The target is a shikimate kinase from Flavobacteriaceae, possibly one domain of the full protein: MRIALVGYMGSGKSTVGRLLAENLGVSFTDLDDYIVARLGQSIPEVFREKGEIYFRKQEHRLLKEWLQSGESGVLALGGGTPCYAGNMELLLAQADAVCYLQVSVPELARRLRQGQESRPLIAHLHPEELPEFIGKHLFERAPFYARAMHVLPADKHSPEELAAQILEKVS

The starting binder is a nanobody (VHH) of 117 residues: QLQLVESGGGLVQAGGSLRLSCTASGSYHVIGWFRQGPGKEREFVAYILVRHDTIYYADSVKGRFTISRDNAKNTLYLQMNSLKSEDTAVYYCAAVRSIRGERYSVWGKGTRVTVSS

This is the structural model for those sequences.
């Protein structure tokens, strides 16, 4: 059984994904970590040295590799991954479940203020600019996330509750 | 080709209400409202994801503005209540569609809302 989690940065994909994998007795994989391990380079290094087109091709290839491995697992995707190179189509065709952790713009802004400096896309924004940036960015990305087989509103639920909801849907 | 036509803008007193409309000539995955105040960058107001009817609001308008759709008329509405001078802006309808996996954003020409104090 292969379960993919999609959503904007700050939606809790890794936290919920680890809990879900524990509940199912399967592995948890962060796709960005998987890509870094396979390429032997950080994602910023790949963008700088080989460009975005190369990265998106490798991302698609390695996503397919993970999906076709034959092992059960939970996969958390980076916020951009579903939006490129037919990756959402690949997920819908080959994963057993694709779940969108849907979080409101104000709640994403609240979460992302914590550790904002460590996130390249938002590190240089004034905290007051964060809700508008997220709103604009999510407007373009959400159509991809919304293709998920399951959409889970996450604002009022703990990671444990969300993992239990996903477990129920896939059982 | 998707086209978006806004209407319903005008002059209104603070505390008042106004309803904006956006008629779409085709299909989309998300549709919503953005606005640009005098001397400001364009900012998001509210939008709806069509597949699941998920709605997003900017914090500044939550509780005062309500977004809705009439699918028979392919028309998006923004009901604006308890208007403030800060809501003065040109309001743009915007939508996203995918064509063969590529994102494609479409914007209307805008409708002006002026809130007098």
């Amino acid at each position: 059984m292969r379960i993919a989690l999609v959503g904007y940065m700050g939606s809790g994909k890794s936290t919920v994904g680890r809990l879900l994998a524990e509940n199912l007795g399967v592995s948890f994989t962060d796709l960005d970590d998987y890509i870094v391990a396979r390429l032997g380079q950080s994602i910023p290094e790949v963008f700088r040295e080989k460009g975005e087109i190369y990265f998106r091709k490798q991302e698609h290839r390695l996503l397919k590799e993970w999906l076709q491995s034959g092992e059960s697992g939970v996969l958390a995707l980076g916020g951009g991954t579903p939006c490129y190179a037919g990756n959402m189509e690949l997920l819908l065709a080959q994963a057993d479940a694709v779940c969108y952790l849907q979080v409101s713009v104000p709640e994403l802004a609240r979460r992302l203020r914590q550790g904002q400096e460590s996130r390249p896309l938002i590190a240089h924004l004034h905290p007051e600019e964060l809700p508008e940036f997220i709103g604009k960015h999510l407007f373009e990305r959400a159509p991809f996330y919304a293709r998920a087989m399951h959409v889970l509103p996450a604002d009022k639920h703990s990671p444990e509750e969300l993992a239990a909801q996903i477990l129920e849907k896939v059982s | 080709q998707l086209q978006l036509v806004e209407s319903g803008g005008g002059l209104v007193q603070a505390g008042g209400s106004l309803r904006l409309s956006c008629t779409a000539s085709g299909s989309y995955h998300v549709i919503g409202w953005f606005r640009q105040g005098p001397g400001k960058e364009r900012e998001f107001v509210a939008y709806i994801l069509v597949r699941h009817d998920t709605i997003y609001y900017a914090d500044s308008v939550k509780g005062r503005f309500t977004i809705s759709r009439d699918n028979a008329k392919n028309t998006l509405y923004l009901q604006m209540n308890s208007l403030k001078s800060e809501d003065t802006a040109v309001y743009y309808c915007a939508a996203v569609r995918s064509i063969r996996g590529e994102r494609y954003s479409v914007w209307g020409k805008g409708t002006r809302v002026t809130v007098s104090s």

The site on the kinase is mostly helical. It includes a stretch from Pro131 to Arg147, where nonpolar residues such as Leu138, Phe139, Pro143 and Phe144 sit among charged ones, and nearby strands add Tyr100, Gln102 and Val151. Residues are numbered sequentially along each chain, without an antibody numbering scheme.

Every structure and binding effect described here is a computational prediction, not a measurement. Each candidate carries one or two nanobody edits and is compared with the baseline, the best design up to that point.

The first candidate changes Tyr47 to Ile. The starting design has no reliable placement on the kinase, so what the tyrosine touches is unknown. Predicted affinity decreases, and the edit is dropped. The candidate's placement is uncertain too, which leaves no contacts to explain why a branched aliphatic side chain fares worse than the ring.

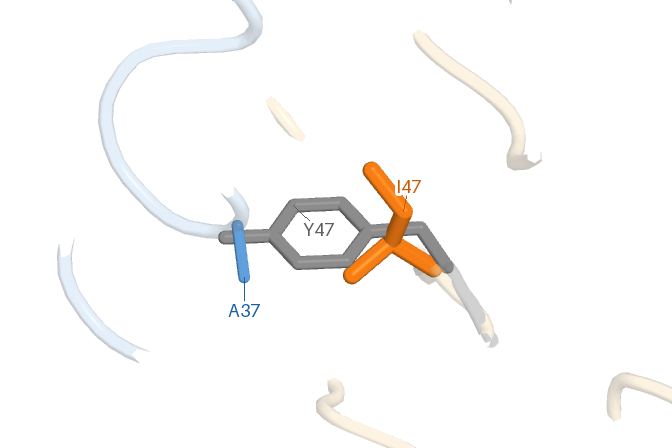
Tyr47 to Ile with target Ala37, the old binder laid onto the new pose, showing the old side chain in gray, the new in orange and target residues in blue. Throughout, dashed lines are the polar contacts of just the one model drawn; the description keeps to bonds found in a majority of the models.

The next candidate combines Tyr47 to Asn with Ser98 to Asp, again at positions with no known partners. The pair is expected to reduce affinity. It removes a ring and adds a negative charge, but without a trustworthy model of the complex, neither change can be tied to the result.

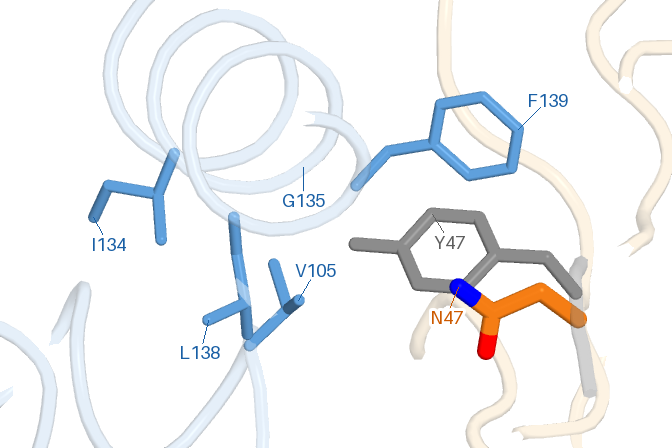
Tyr47 to Asn, with target Val105, Gly135, Leu138 and Phe139.

Leu49 to Thr and Val96 to Trp shrink one nonpolar side chain and enlarge another, both with undetermined contacts. Predicted affinity decreases, so the starting design remains the baseline. The nanobody still finds no convincing position, and the cause of the loss stays open.

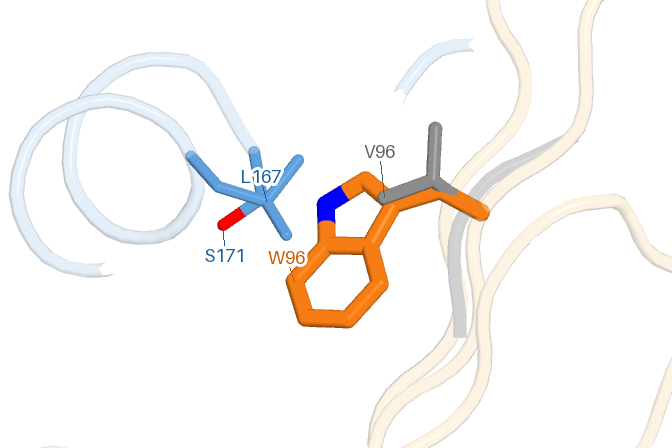
Val96 to Trp with target Leu167 and Ser171, the old binder laid onto the new pose.

His29 to Asp puts a short, acidic side chain in the nanobody's first binding loop, replacing a histidine whose partners are unknown. Predicted affinity increases greatly, and this candidate becomes the baseline. The complex now has a credible arrangement, with Asp29 resting against target Pro143. That contact hardly explains so large a gain, since proline offers no charge to pair with. The aspartate may instead favor a loop shape that suits the site.

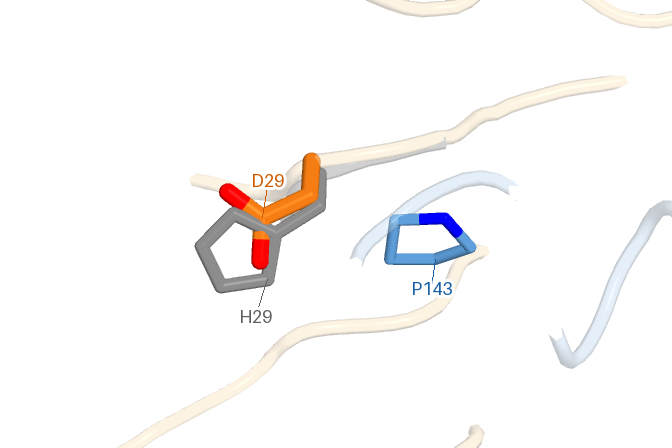
His29 to Asp, with target Pro143.

With Asp29 in place, a candidate pairs Val30 to Trp with Tyr56 to Asp. Val30 lies against target Phe139 and Pro143, while Tyr56 hydrogen-bonds to target Tyr100 and touches Gln102, Ser104 and Leu138. These edits are expected to reduce affinity sharply, and the nanobody can no longer be placed reliably. Tryptophan may be too bulky for the valine's space, and aspartate probably cannot cover the surface that tyrosine does. Either could be responsible.

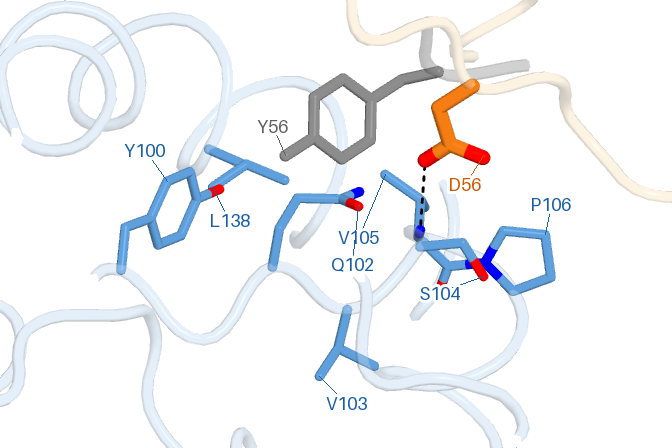
Tyr56 to Asp, with target residues including Tyr100, Gln102, Ser104 and Leu138.

Ala95 to Thr alters a residue that only grazes target Phe139. Predicted affinity decreases, and alanine stays. Threonine makes the same marginal contact, so the interface offers no clear explanation for the difference.

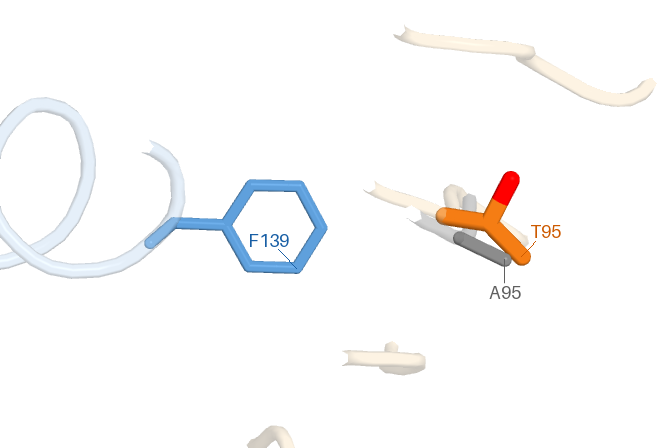
Ala95 to Thr, with target Phe139.

Next door, Ala94 to Phe replaces a methyl group that sits directly against target Phe139. The result is a large decrease in predicted affinity, along with the loss of a well-defined complex. Two aromatic rings can stack favorably, but they need room to do so. The likely reading is that alanine's small size leaves space for the target's ring, and phenylalanine takes that space away.

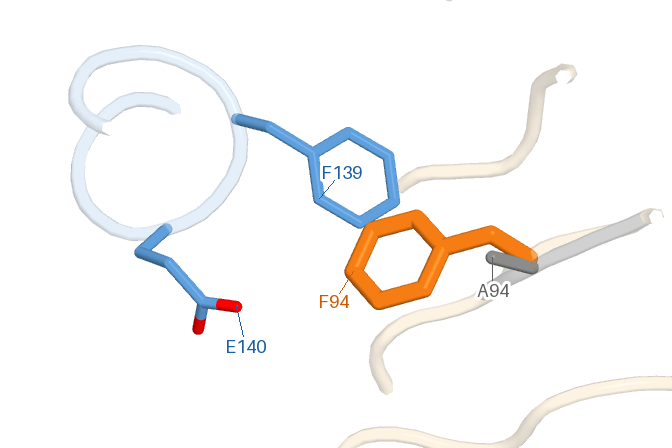
Ala94 to Phe with target Phe139 and Glu140, the variant laid onto the earlier design's pose.

Tyr47 to Met returns to a position whose contacts can now be seen. The tyrosine lies against target Gly135 and Phe139 and hydrogen-bonds to the backbone of both. Methionine is expected to reduce affinity greatly, and the model no longer settles on a binding position. Glycine has no side chain, so it leaves a flat patch on a helix that a ring can cover well. Methionine is nonpolar but flexible, and probably makes a poor substitute for that rigid face.

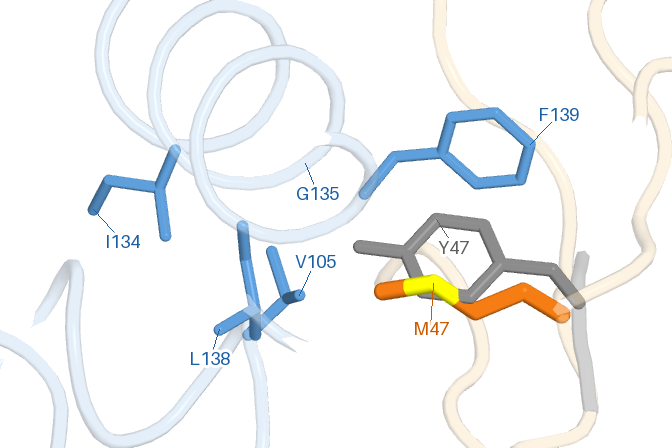
Tyr47 to Met, with target Ile134, Gly135, Leu138 and Phe139.

Val30 to Ile and Ser98 to Ile come together, on a baseline that still carries only the Asp29 edit. Val30 contacts target Phe139 and Pro143, and Ser98 just brushes target Phe144. Predicted affinity increases by a wide margin, and both edits are carried forward.

Ile30 keeps the valine's partners, while Ile98 settles against target Pro143 and Phe144. Elsewhere, the nanobody's Arg51 gains contact with target Ala146, and its Tyr56 loses contact with target Ser104. The two isoleucines plausibly bury more of the nonpolar surface around the proline, though their separate contributions are unknown.

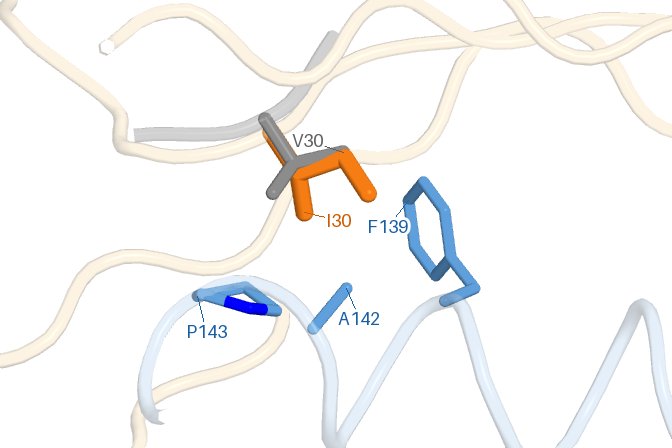
Val30 to Ile, with target Phe139, Ala142 and Pro143.

The following candidate changes Ile98 to Phe and Gly101 to Asn. Ile98 covers target Pro143 and Phe144, and the backbone of Gly101 hydrogen-bonds to target Glu89. Together the edits are expected to reduce affinity substantially. Phe98 retains Phe144 but loses the proline, and Asn101 makes only a glancing contact with Glu89, without the hydrogen bond. The ring may fit less closely than isoleucine, or the loop may need glycine's flexibility to present its backbone.

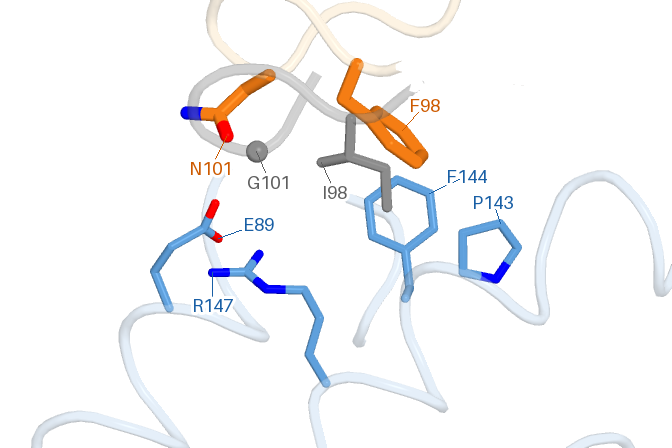
Ile98 to Phe and Gly101 to Asn, with target Glu89, Pro143, Phe144 and Arg147.

Leu49 to Tyr is paired with Tyr56 to Asn. In the baseline, Leu49 nestles against target Ala142, Pro143 and Ala146, and Tyr56 touches target Leu138. Predicted affinity decreases steeply.

Both new residues form hydrogen bonds. Tyr49 bonds to target Tyr100 and touches it and Ala142, while Asn56 rests on target Val105 and bonds to its backbone. However, position 49 gives up Pro143 and Ala146, and the nanobody's Tyr47 loses its packing against target Gly135 and its bond to the Phe139 backbone. The added polar contacts apparently do not make up for the disturbed fit along the helix.

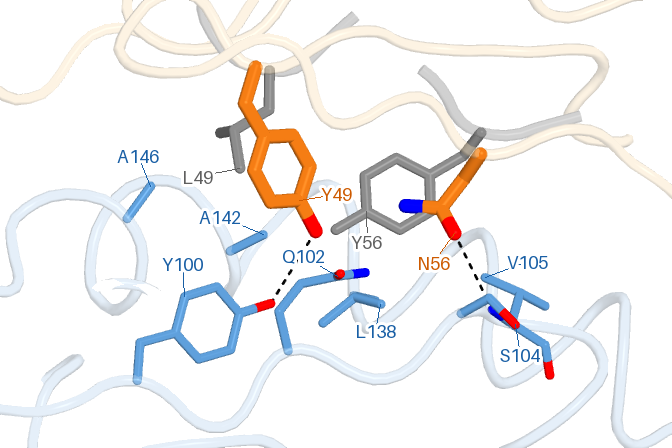
Leu49 to Tyr and Tyr56 to Asn, with target Tyr100, Val105, Leu138, Ala142 and Ala146.

Another candidate joins His52 to Leu with Ala95 to Tyr. His52 touches target Ala146 and Val151 and hydrogen-bonds to the Ala146 backbone, while Ala95 scarcely reaches target Phe139. This pair is expected to enhance affinity, and both edits enter the baseline.

Leu52 gives up the hydrogen bond, keeps both neighbors and adds target Tyr100. Tyr95, despite its size, still only skims Phe139. A better match between leucine and this largely nonpolar patch is a reasonable explanation, but neither edit is tested alone, so the gain belongs to the pair.

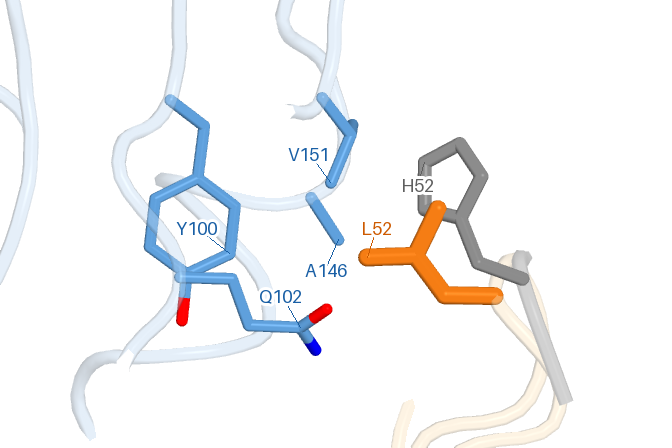
His52 to Leu, with target Tyr100, Gln102, Ala146 and Val151.

Tyr47 to His and Gly101 to Ala alter the ring that lies on and bonds to target Gly135 and Phe139, and the glycine that bonds to target Glu89. Predicted affinity decreases. His47 retains only the packing against Phe139, and Ala101 lightly touches target Gly86, Glu89 and Phe144 with no hydrogen bond. The nanobody's Phe44 and Tyr56 also lose their packing against target Glu132 and Leu138, respectively. The interface seems to loosen in several places, through either edit or both.

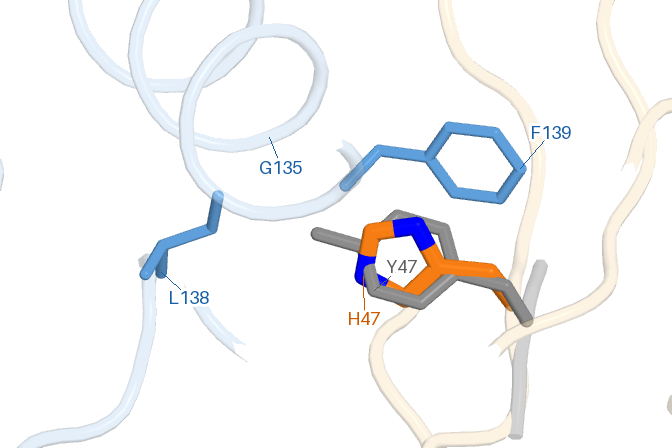
Tyr47 to His, with target Gly135, Leu138 and Phe139.

Tyr47 to Phe and Arg51 to Lys are both conservative edits. The first removes the hydroxyl from a residue bonded to the target backbone at Gly135 and Phe139. The second replaces an arginine that touches target Ala146 and Arg147, close to the latter's positive charge. Predicted affinity is essentially unchanged, and the baseline stays.

Phe47 still covers Gly135 and Phe139, without hydrogen bonds. Lys51 touches Ala146, bonds to its backbone and no longer crowds Arg147, while the nanobody's Tyr56 loses target Leu138. The ring at 47 may matter more than its hydroxyl, although a gain from lysine could be masking a loss.

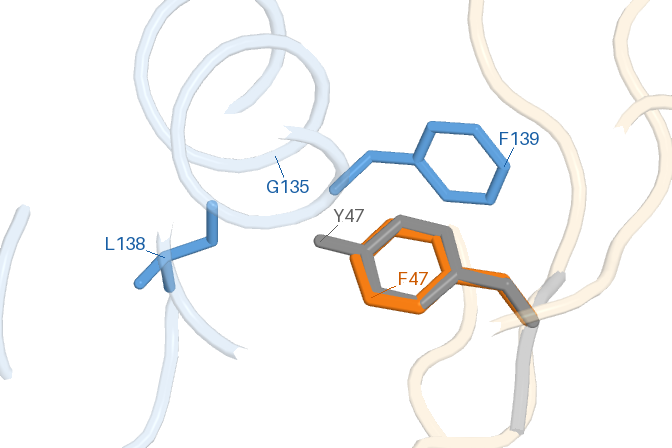
Tyr47 to Phe, with target Gly135, Leu138 and Phe139.

Val96 to Lys puts a charge where valine contacts target Phe139 and Pro143. The edit is expected to leave affinity about the same and is not kept. Lys96 lies along target Phe139 and Glu140 and forms a salt bridge with the glutamate. Meanwhile, the nanobody's Arg103 loses its own packing and salt bridge with Glu140 and bonds to the backbone of target Cys83, and Tyr56 loses target Leu138. One salt bridge appears simply to replace another, with little net benefit.

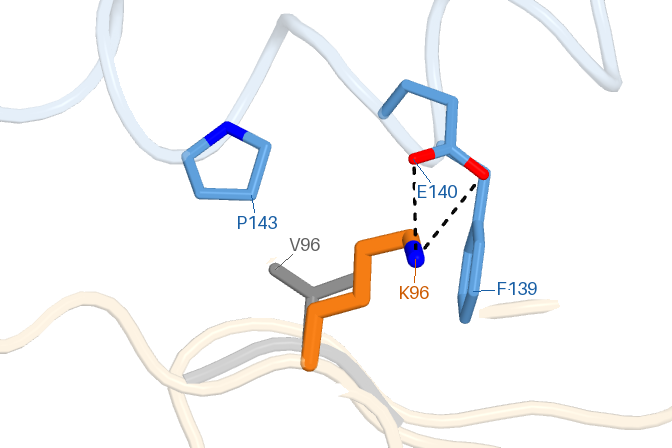
Val96 to Lys, with target Phe139, Glu140 and Pro143.

Ile30 to Trp and Leu52 to Tyr introduce aromatic rings at two positions. Ile30 sits on target Phe139 and Pro143, and Leu52 on target Tyr100, Ala146 and Val151. Predicted affinity decreases greatly, and the complex becomes too uncertain to assign contacts. Crowding is a plausible cause. Both candidates containing Trp30 fare much worse than their baselines, though each has a second edit that could share the blame.

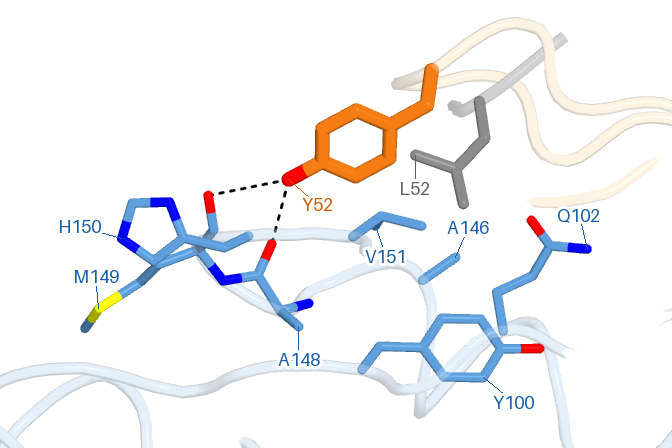
Leu52 to Tyr, with target residues including Tyr100, Gln102, Ala146 and Val151.

Tyr47 to Thr comes with Leu52 to Lys, changing the ring over target Gly135 and Phe139 and the leucine against target Tyr100, Ala146 and Val151. The combination is expected to reduce affinity severely, and it yields no dependable placement. Threonine is probably too short to stand in for the ring, while lysine may pay a penalty for bringing a charge onto a mostly nonpolar surface.

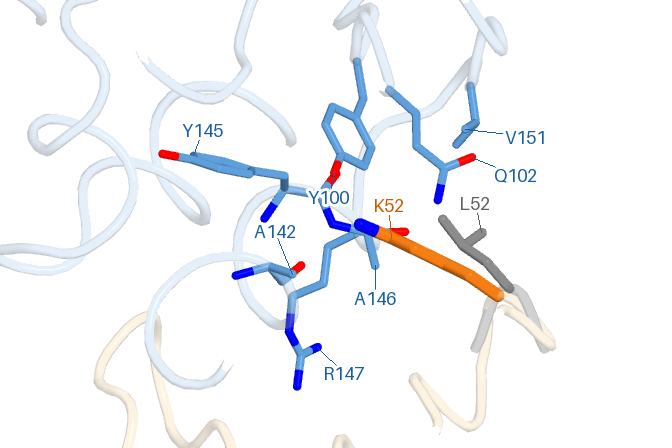
Leu52 to Lys with target Tyr100, Ala146, Arg147 and Val151, the variant laid onto the earlier design's pose.

Tyr47 to Phe appears again, now with Ile98 to Asp. The tyrosine contacts and bonds to target Gly135 and Phe139, and the isoleucine covers target Pro143 and Phe144. Predicted affinity decreases, so neither edit is kept.

Phe47 preserves the packing but not the hydrogen bonds. Asp98 touches Phe144 and forms a salt bridge with target Arg147, but it also sits near the negative charge of target Glu89. Neither it nor the nanobody's Val96 now contacts Pro143. Since Phe47 is tolerated alongside Lys51, aspartate is the likelier cause, with repulsion and lost packing perhaps outweighing the salt bridge.

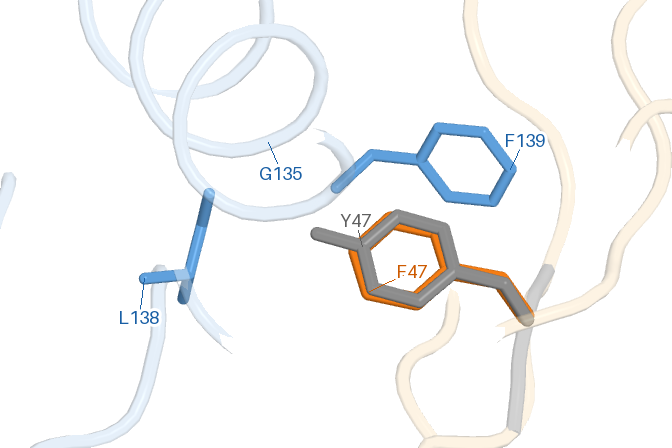
Tyr47 to Phe, with target Gly135, Leu138 and Phe139.

The best design overall carries His29 to Asp, Val30 to Ile, His52 to Leu, Ala95 to Tyr and Ser98 to Ile. Its predicted affinity is far higher than that of the starting design, and its interface is modelled with confidence.

Its sequence is: QLQLVESGGGLVQAGGSLRLSCTASGSYDIIGWFRQGPGKEREFVAYILVRLDTIYYADSVKGRFTISRDNAKNTLYLQMNSLKSEDTAVYYCAYVRIIRGERYSVWGKGTRVTVSS

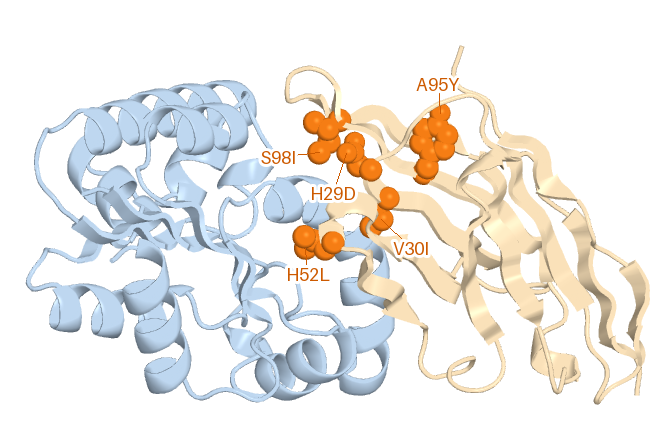
The whole final complex, with the target in pale blue, the binder in pale orange and the side chains that differ from the start as orange spheres.

The predictions favor a binder that fits closely around target Phe139 and Pro143 with nonpolar side chains of the appropriate size. On the nanobody, that means a small Ala94, a six-membered aromatic ring at 47, and medium aliphatic residues at 30, 49 and 98. Val96 joins this cluster, though lysine is tolerated there. Leu52 extends the nonpolar contact to target Tyr100 and Val151, and is favored in combination with Tyr95. Asp29 gives the clearest predicted gain from a single edit, even though its contacts do not reveal why.

Around this center, the favored design keeps Tyr56 against target Val105 and Leu138, the Gly101 backbone bonded to target Glu89, and Arg103 paired with target Glu140. The predictions argue against bulk at 94, threonine at 95 and nonaromatic residues at 47. On the weaker evidence of paired edits, they also disfavor large rings at 30, 49, 52 and 98, lysine at 52, aspartate at 98, short polar residues at 56, and replacing Gly101. On this surface, a new hydrogen bond or salt bridge is not expected to enhance affinity when it comes at the cost of existing packing.